# Changing an antibody Fv against an HTH domain-containing protein

An arginine in one loop of the target, an HTH domain-containing protein from Sphingobacteriaceae, meets both chains of the starting antibody Fv. Around it lie two tyrosines, a glutamate and another arginine. The rest of the site spreads over neighbouring strands and helices. All structures and binding outcomes here are computed predictions, and none comes from an experiment.

Target sequence: MRSKINLYESLDYLISSSSTGTRKELANKFGVSERTISRYLEMMNENGAAIRYNRLKRSFCYQKPGRFIVALEFRPSI

Starting Fv: VH: QVQLVQSGAEVKKPGSSVKVSCKASGYTFTDYYINWVRQAPGQGLEWMGEIDPQNGQAYYNEKFKAKATITADKSTSTAYMELSSLRSEDTAVYYCARGRSPVSTYFAYWGQGTTVTVSS VL: DIQMTQSPSSLSASVGDRVTITCRASQDIDENLNWYQQKPGKAPKLLIYYADELDSGVPSRFSGSGSGTDFTFTISSLQPEDIATYFCQQDKQRPLTFGGGTKVEIK

Binder residues are labelled VH or VL, and numbering runs sequentially along each chain, without an antibody numbering scheme. Each variant is made from, and compared with, the baseline: the best design so far.

## VL R94M

VL R94, in CDR-L3, places its positive charge near that loop arginine, target R55. With methionine here, the variant ranks far worse. No reliable binding pose emerges, so the contacts cannot explain why removing an apparent repulsion hurts.

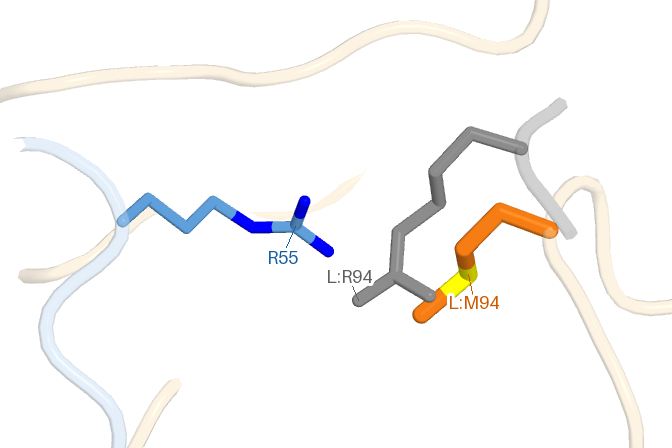
VL R94M beside target R55, with the old side chain gray, the new one orange and the target blue. In every panel, a dashed line is a polar contact in that particular model; some don't hold up in repeat predictions, and the text doesn't count them.

## VH Y33L

In CDR-H1, VH Y33 rests against target R55 and hydrogen-bonds to the backbone of target Y53 and R55. Leucine ranks far worse, leaving the Fv's placement uncertain. It has neither a flat ring nor a hydroxyl, so it probably cannot reproduce either interaction.

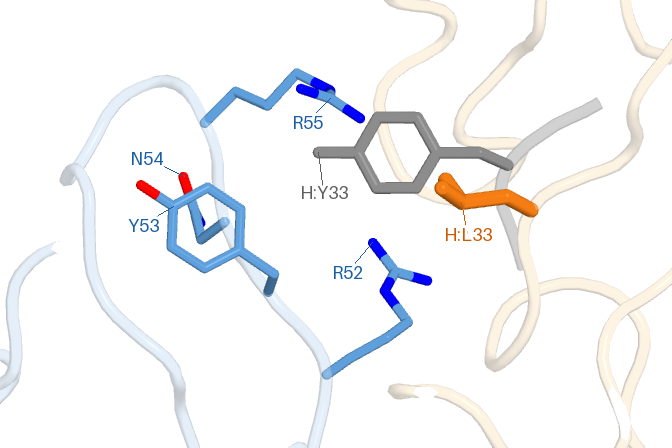
VH Y33L with target R52, Y53, N54 and R55.

## VH D52Y/V103T and VL Y50D

VH D52 in CDR-H2 forms a salt bridge with target R52. VH V103 in CDR-H3 nestles against target E42, I51 and F60, its backbone hydrogen-bonded to target R23. VL Y50 in CDR-L2 lies against target R35 and S38, hydrogen-bonding to the serine.

Together the changes rank far worse and give no dependable pose. They remove a charge, make a nonpolar contact polar and take away a ring, and any of these could be responsible.

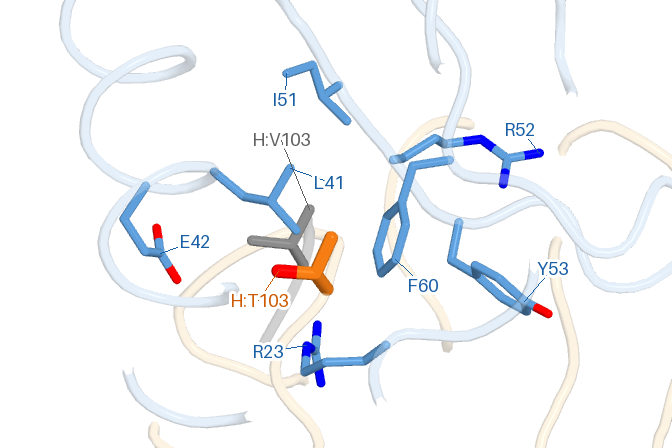
VH V103T, laid onto the earlier design's pose, among target residues including R23, E42, I51 and F60.

## VH G99F

VH G99, in CDR-H3, has no consistent contact with the target. Phenylalanine ranks far better, and this variant becomes the baseline.

The new ring makes no lasting target contact either, but hydrogen bonds appear elsewhere: VH P102 pairs backbone to backbone with target Y53, VH Y59 reaches the backbone of target L56, and VL N32 reaches target E34. Replacing a flexible glycine may hold CDR-H3 in a shape that fits the site.

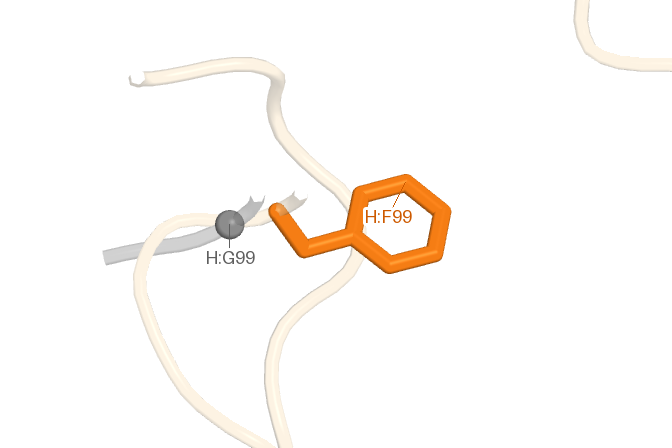
VH G99F, with no target residue near enough to draw.

## VH Q54E and VL K92E/R94S

VH Q54 in CDR-H2 leans on target R52 and hydrogen-bonds to it and to target Q63. VL K92 in CDR-L3 forms a salt bridge with target E34 but also touches positively charged target K24, while VL R94 lies against target R55.

This combination ranks far worse. VL E92 pairs with target K24 while sitting near target E34, but VH E54 only grazes target R52, and VL S94 hardly reaches target R55. VH Y59 also loses its bond to target L56. The lost contacts may outweigh the new pair, though this variant cannot apportion the blame.

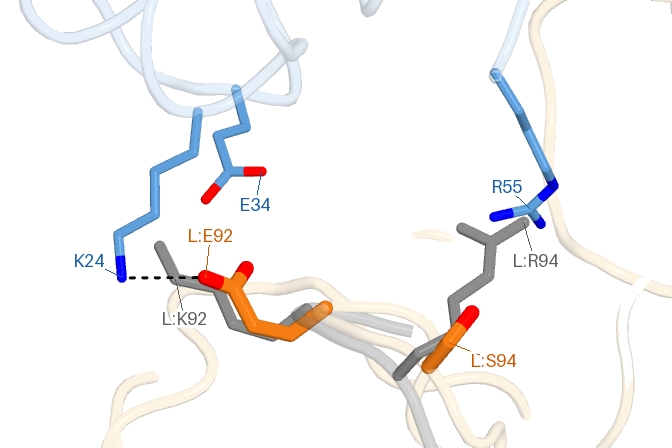
VL K92E/R94S with target K24, E34 and R55.

## VH Y33H

Histidine replaces VH Y33, which still touches target R55 and bonds to the backbone of target Y53 and R55. The result ranks far worse, with no well-defined complex. Histidine is aromatic and polar, but probably too short to reach where the tyrosine hydroxyl does.

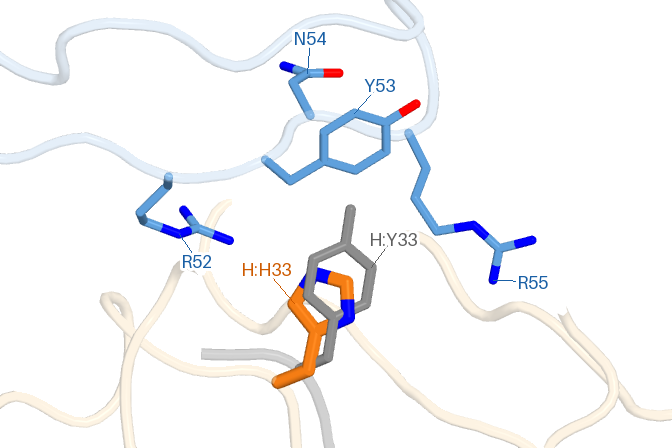
VH Y33H beside the target stretch from R52 to R55.

## VH Q54E

Here only VH Q54, the hydrogen-bond partner of target R52 and Q63, changes. Glutamate ranks worse. It makes just a glancing contact with target R52, and VL N32 loses its bond to target E34.

An acid near an arginine does not guarantee a salt bridge. Glutamate lacks the amide's hydrogen-bond donor, and it may also be repelled by nearby VH D52.

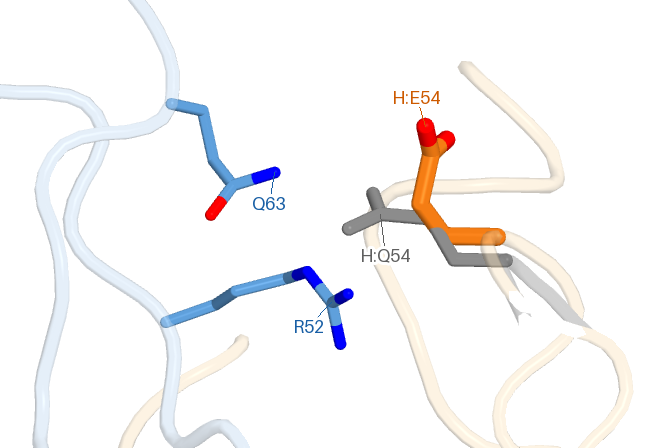
VH Q54E with target R52 and Q63.

## VH Y33K

Lysine takes the place of VH Y33, against target R55 and the backbone of target Y53. It ranks far worse than the baseline and yields no trustworthy pose. A positive charge may be unwelcome among arginines, but the simplest explanation covering leucine, histidine and lysine is loss of tyrosine's combined ring and hydroxyl.

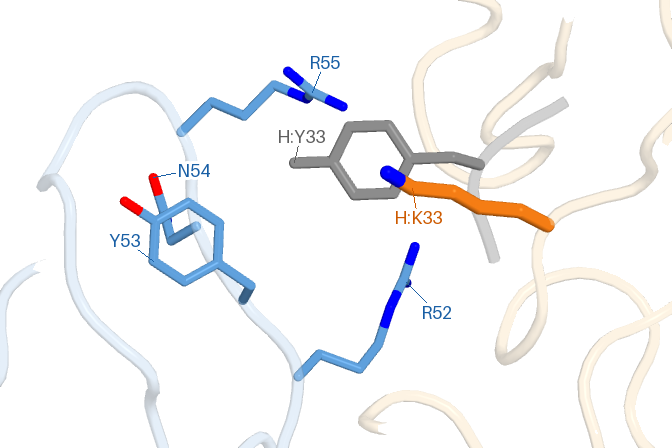
VH Y33K near target R52, Y53, N54 and R55.

## VH V103Y

In the baseline, VH V103 fits against target L41, E42, I51 and F60, a largely hydrophobic patch. With tyrosine, the design ranks far worse and cannot be placed reliably. The patch probably has room for a compact side chain but not a long, hydroxyl-tipped ring.

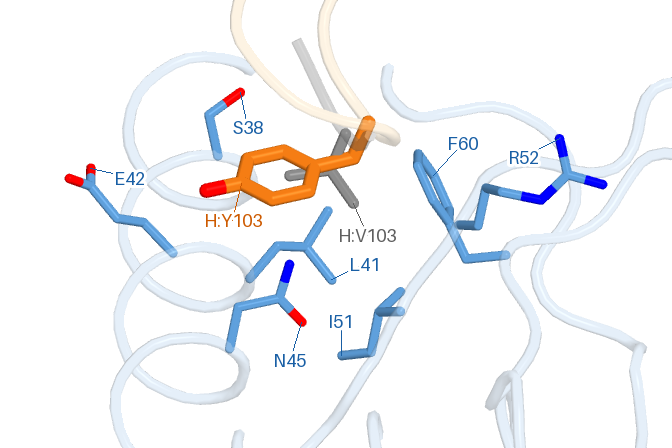
VH V103Y among target residues including L41, E42, I51 and F60.

## VL K92E

VL K92, lying between like-charged target K24 and its salt-bridge partner, target E34, now changes alone. The charge reversal ranks better and is carried forward.

VL E92 forms a salt bridge with target K24, and VL Y50 gains a backbone hydrogen bond to target R35. Target E34 becomes the like-charged neighbour, so pairing with the lysine seems the better compromise. The earlier combination containing this change probably suffered from its other substitutions.

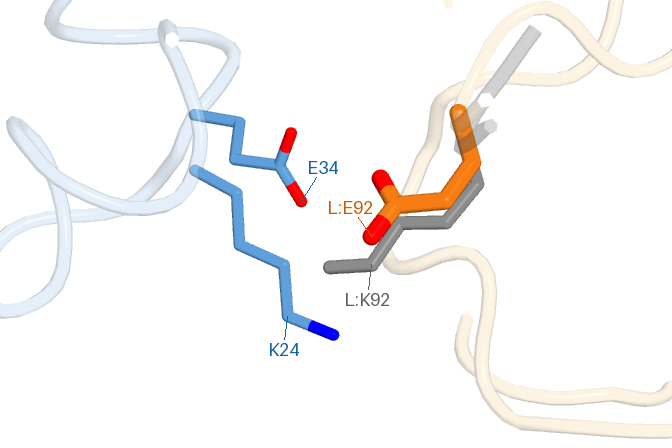
VL K92E with target K24 and E34.

## VH D31S

VH D31 in CDR-H1 only brushes target R52. Serine ranks about the same, so the baseline stands. Its contact is equally faint, suggesting that this acid contributes little.

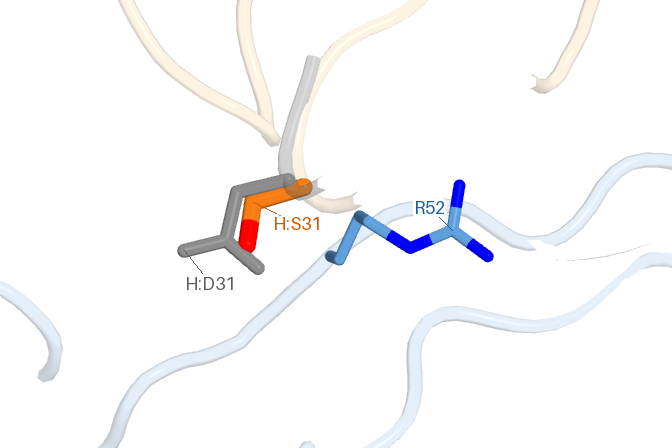
VH D31S beside target R52.

## VH D31S and VL R94E/L96K

This variant repeats the change at VH D31, near target R52, and adds two in CDR-L3. VL R94 presses against like-charged target R55, while VL L96 has no persistent target contact. The variant ranks better, and all three changes enter the baseline.

VL E94 forms a salt bridge with target R55, whereas VH S31 stays marginal and VL K96 finds no regular target partner. Elsewhere, VL D30 pairs with target K24, and the VH V103 backbone bonds to target R23. Hydrogen bonds from VH Y59 to target L56 and from VL N32 to target R23 disappear.

Turning repulsion into attraction, which neither methionine nor serine could do at VL 94, is a plausible explanation. However, no variant separates VL R94E from VL L96K.

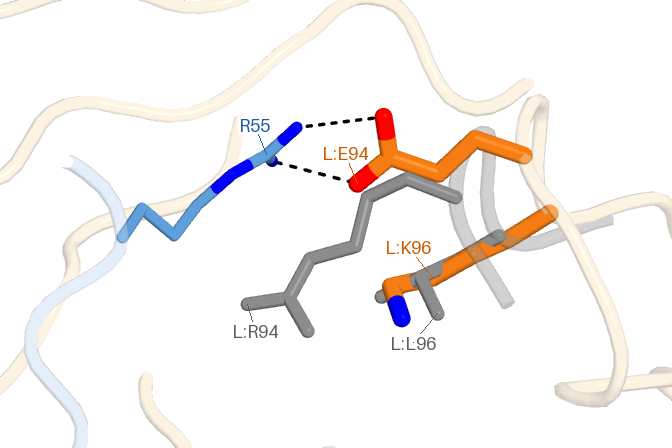
VL R94E/L96K with target R55.

## VL Y50W

VL Y50 lies along target E34, R35 and S38, with a hydrogen bond to the serine and a backbone hydrogen bond to the arginine. Tryptophan leaves the ranking essentially unchanged and is not kept. It retains the packing and backbone bond and extends to target R23, but loses the bond to target S38. Gain and loss may cancel.

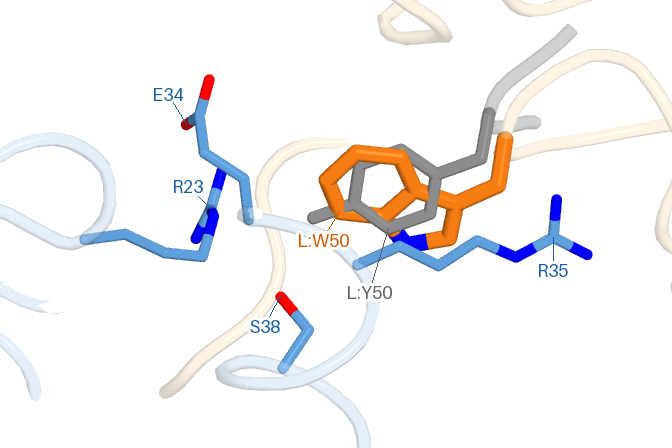
VL Y50W with target R23, E34, R35 and S38.

## VL D30P

VL D30 in CDR-L1 forms a salt bridge with target K24 but sits near negatively charged target E34. Proline ranks about level with the baseline, which stays in place. It makes no sustained target contact, so losing the attraction may be offset by losing the repulsion.

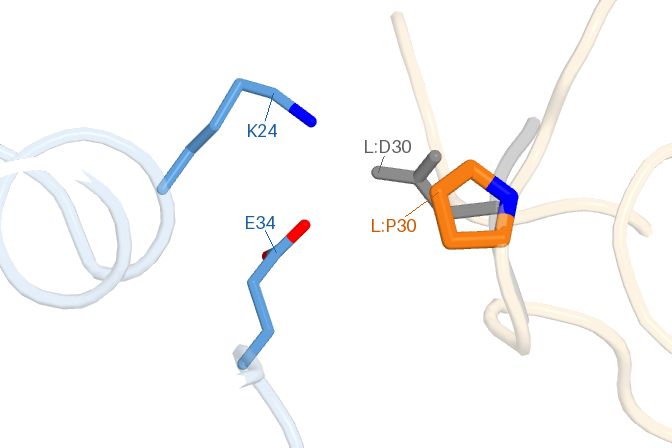
VL D30P with target K24 and E34.

## VH D52N

Asparagine replaces VH D52, the salt-bridge partner of target R52, with a neutral side chain of similar shape. The variant ranks far worse.

VH N52 hydrogen-bonds to target R52, which gains contacts with VH Y33 and the VH T30 backbone but loses those with VH Q54. The backbone bond between VH P102 and target Y53 also goes. The charge probably holds the arginine where the surrounding interactions can form.

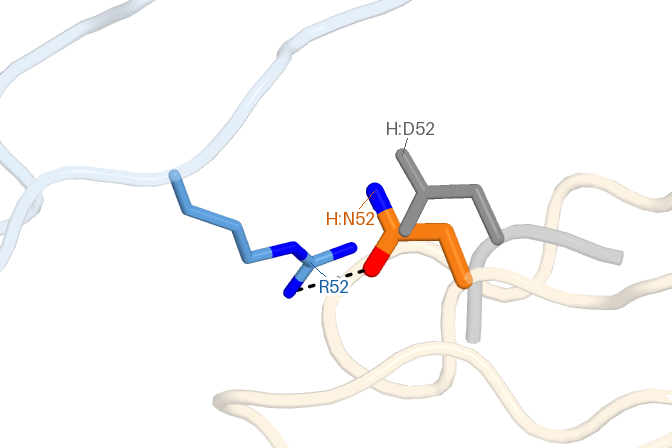
VH D52N beside target R52.

## The final design

The best design carries VH D31S/G99F and VL K92E/R94E/L96K. It ranks far better than the starting Fv, and its interface is predicted with confidence.

Final Fv: VH: QVQLVQSGAEVKKPGSSVKVSCKASGYTFTSYYINWVRQAPGQGLEWMGEIDPQNGQAYYNEKFKAKATITADKSTSTAYMELSSLRSEDTAVYYCARFRSPVSTYFAYWGQGTTVTVSS VL: DIQMTQSPSSLSASVGDRVTITCRASQDIDENLNWYQQKPGKAPKLLIYYADELDSGVPSRFSGSGSGTDFTFTISSLQPEDIATYFCQQDEQEPKTFGGGTKVEIK

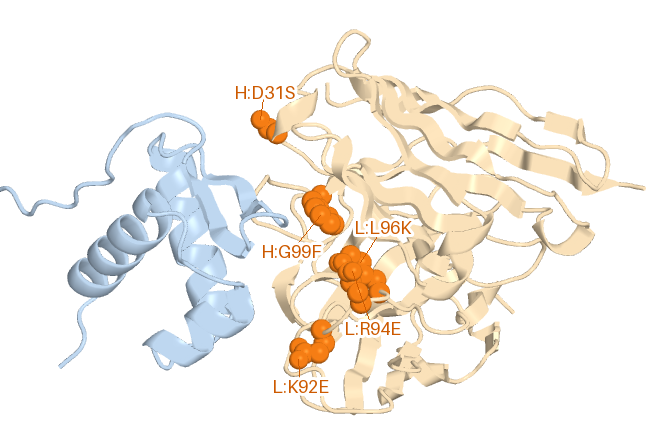
The final complex, with the target pale blue, the binder pale orange and side chains that differ from the start as orange spheres.

## What this target wants from a binder

The predictions favor a core of tyrosine at VH 33 against target R55 and the nearby backbone, aspartate at VH 52 with neutral glutamine at VH 54 for target R52, and compact valine at VH 103 against target L41, I51 and F60. They strongly prefer phenylalanine to glycine at VH 99, probably for loop shape.

On VL, they favor acids facing the target's basic residues: VL E92 for target K24 and, with support only in combination, VL E94 for target R55. VL E31, D52 and E53 pair with target R35, though none is varied. VL 50 accepts tyrosine or tryptophan, VL 30 tolerates proline, and VH 31 tolerates serine.

The changes to avoid, on these predictions, are replacing VH Y33, neutralizing VH D52, making VH 54 acidic, putting a bulky ring at VH 103 and placing methionine at VL 94.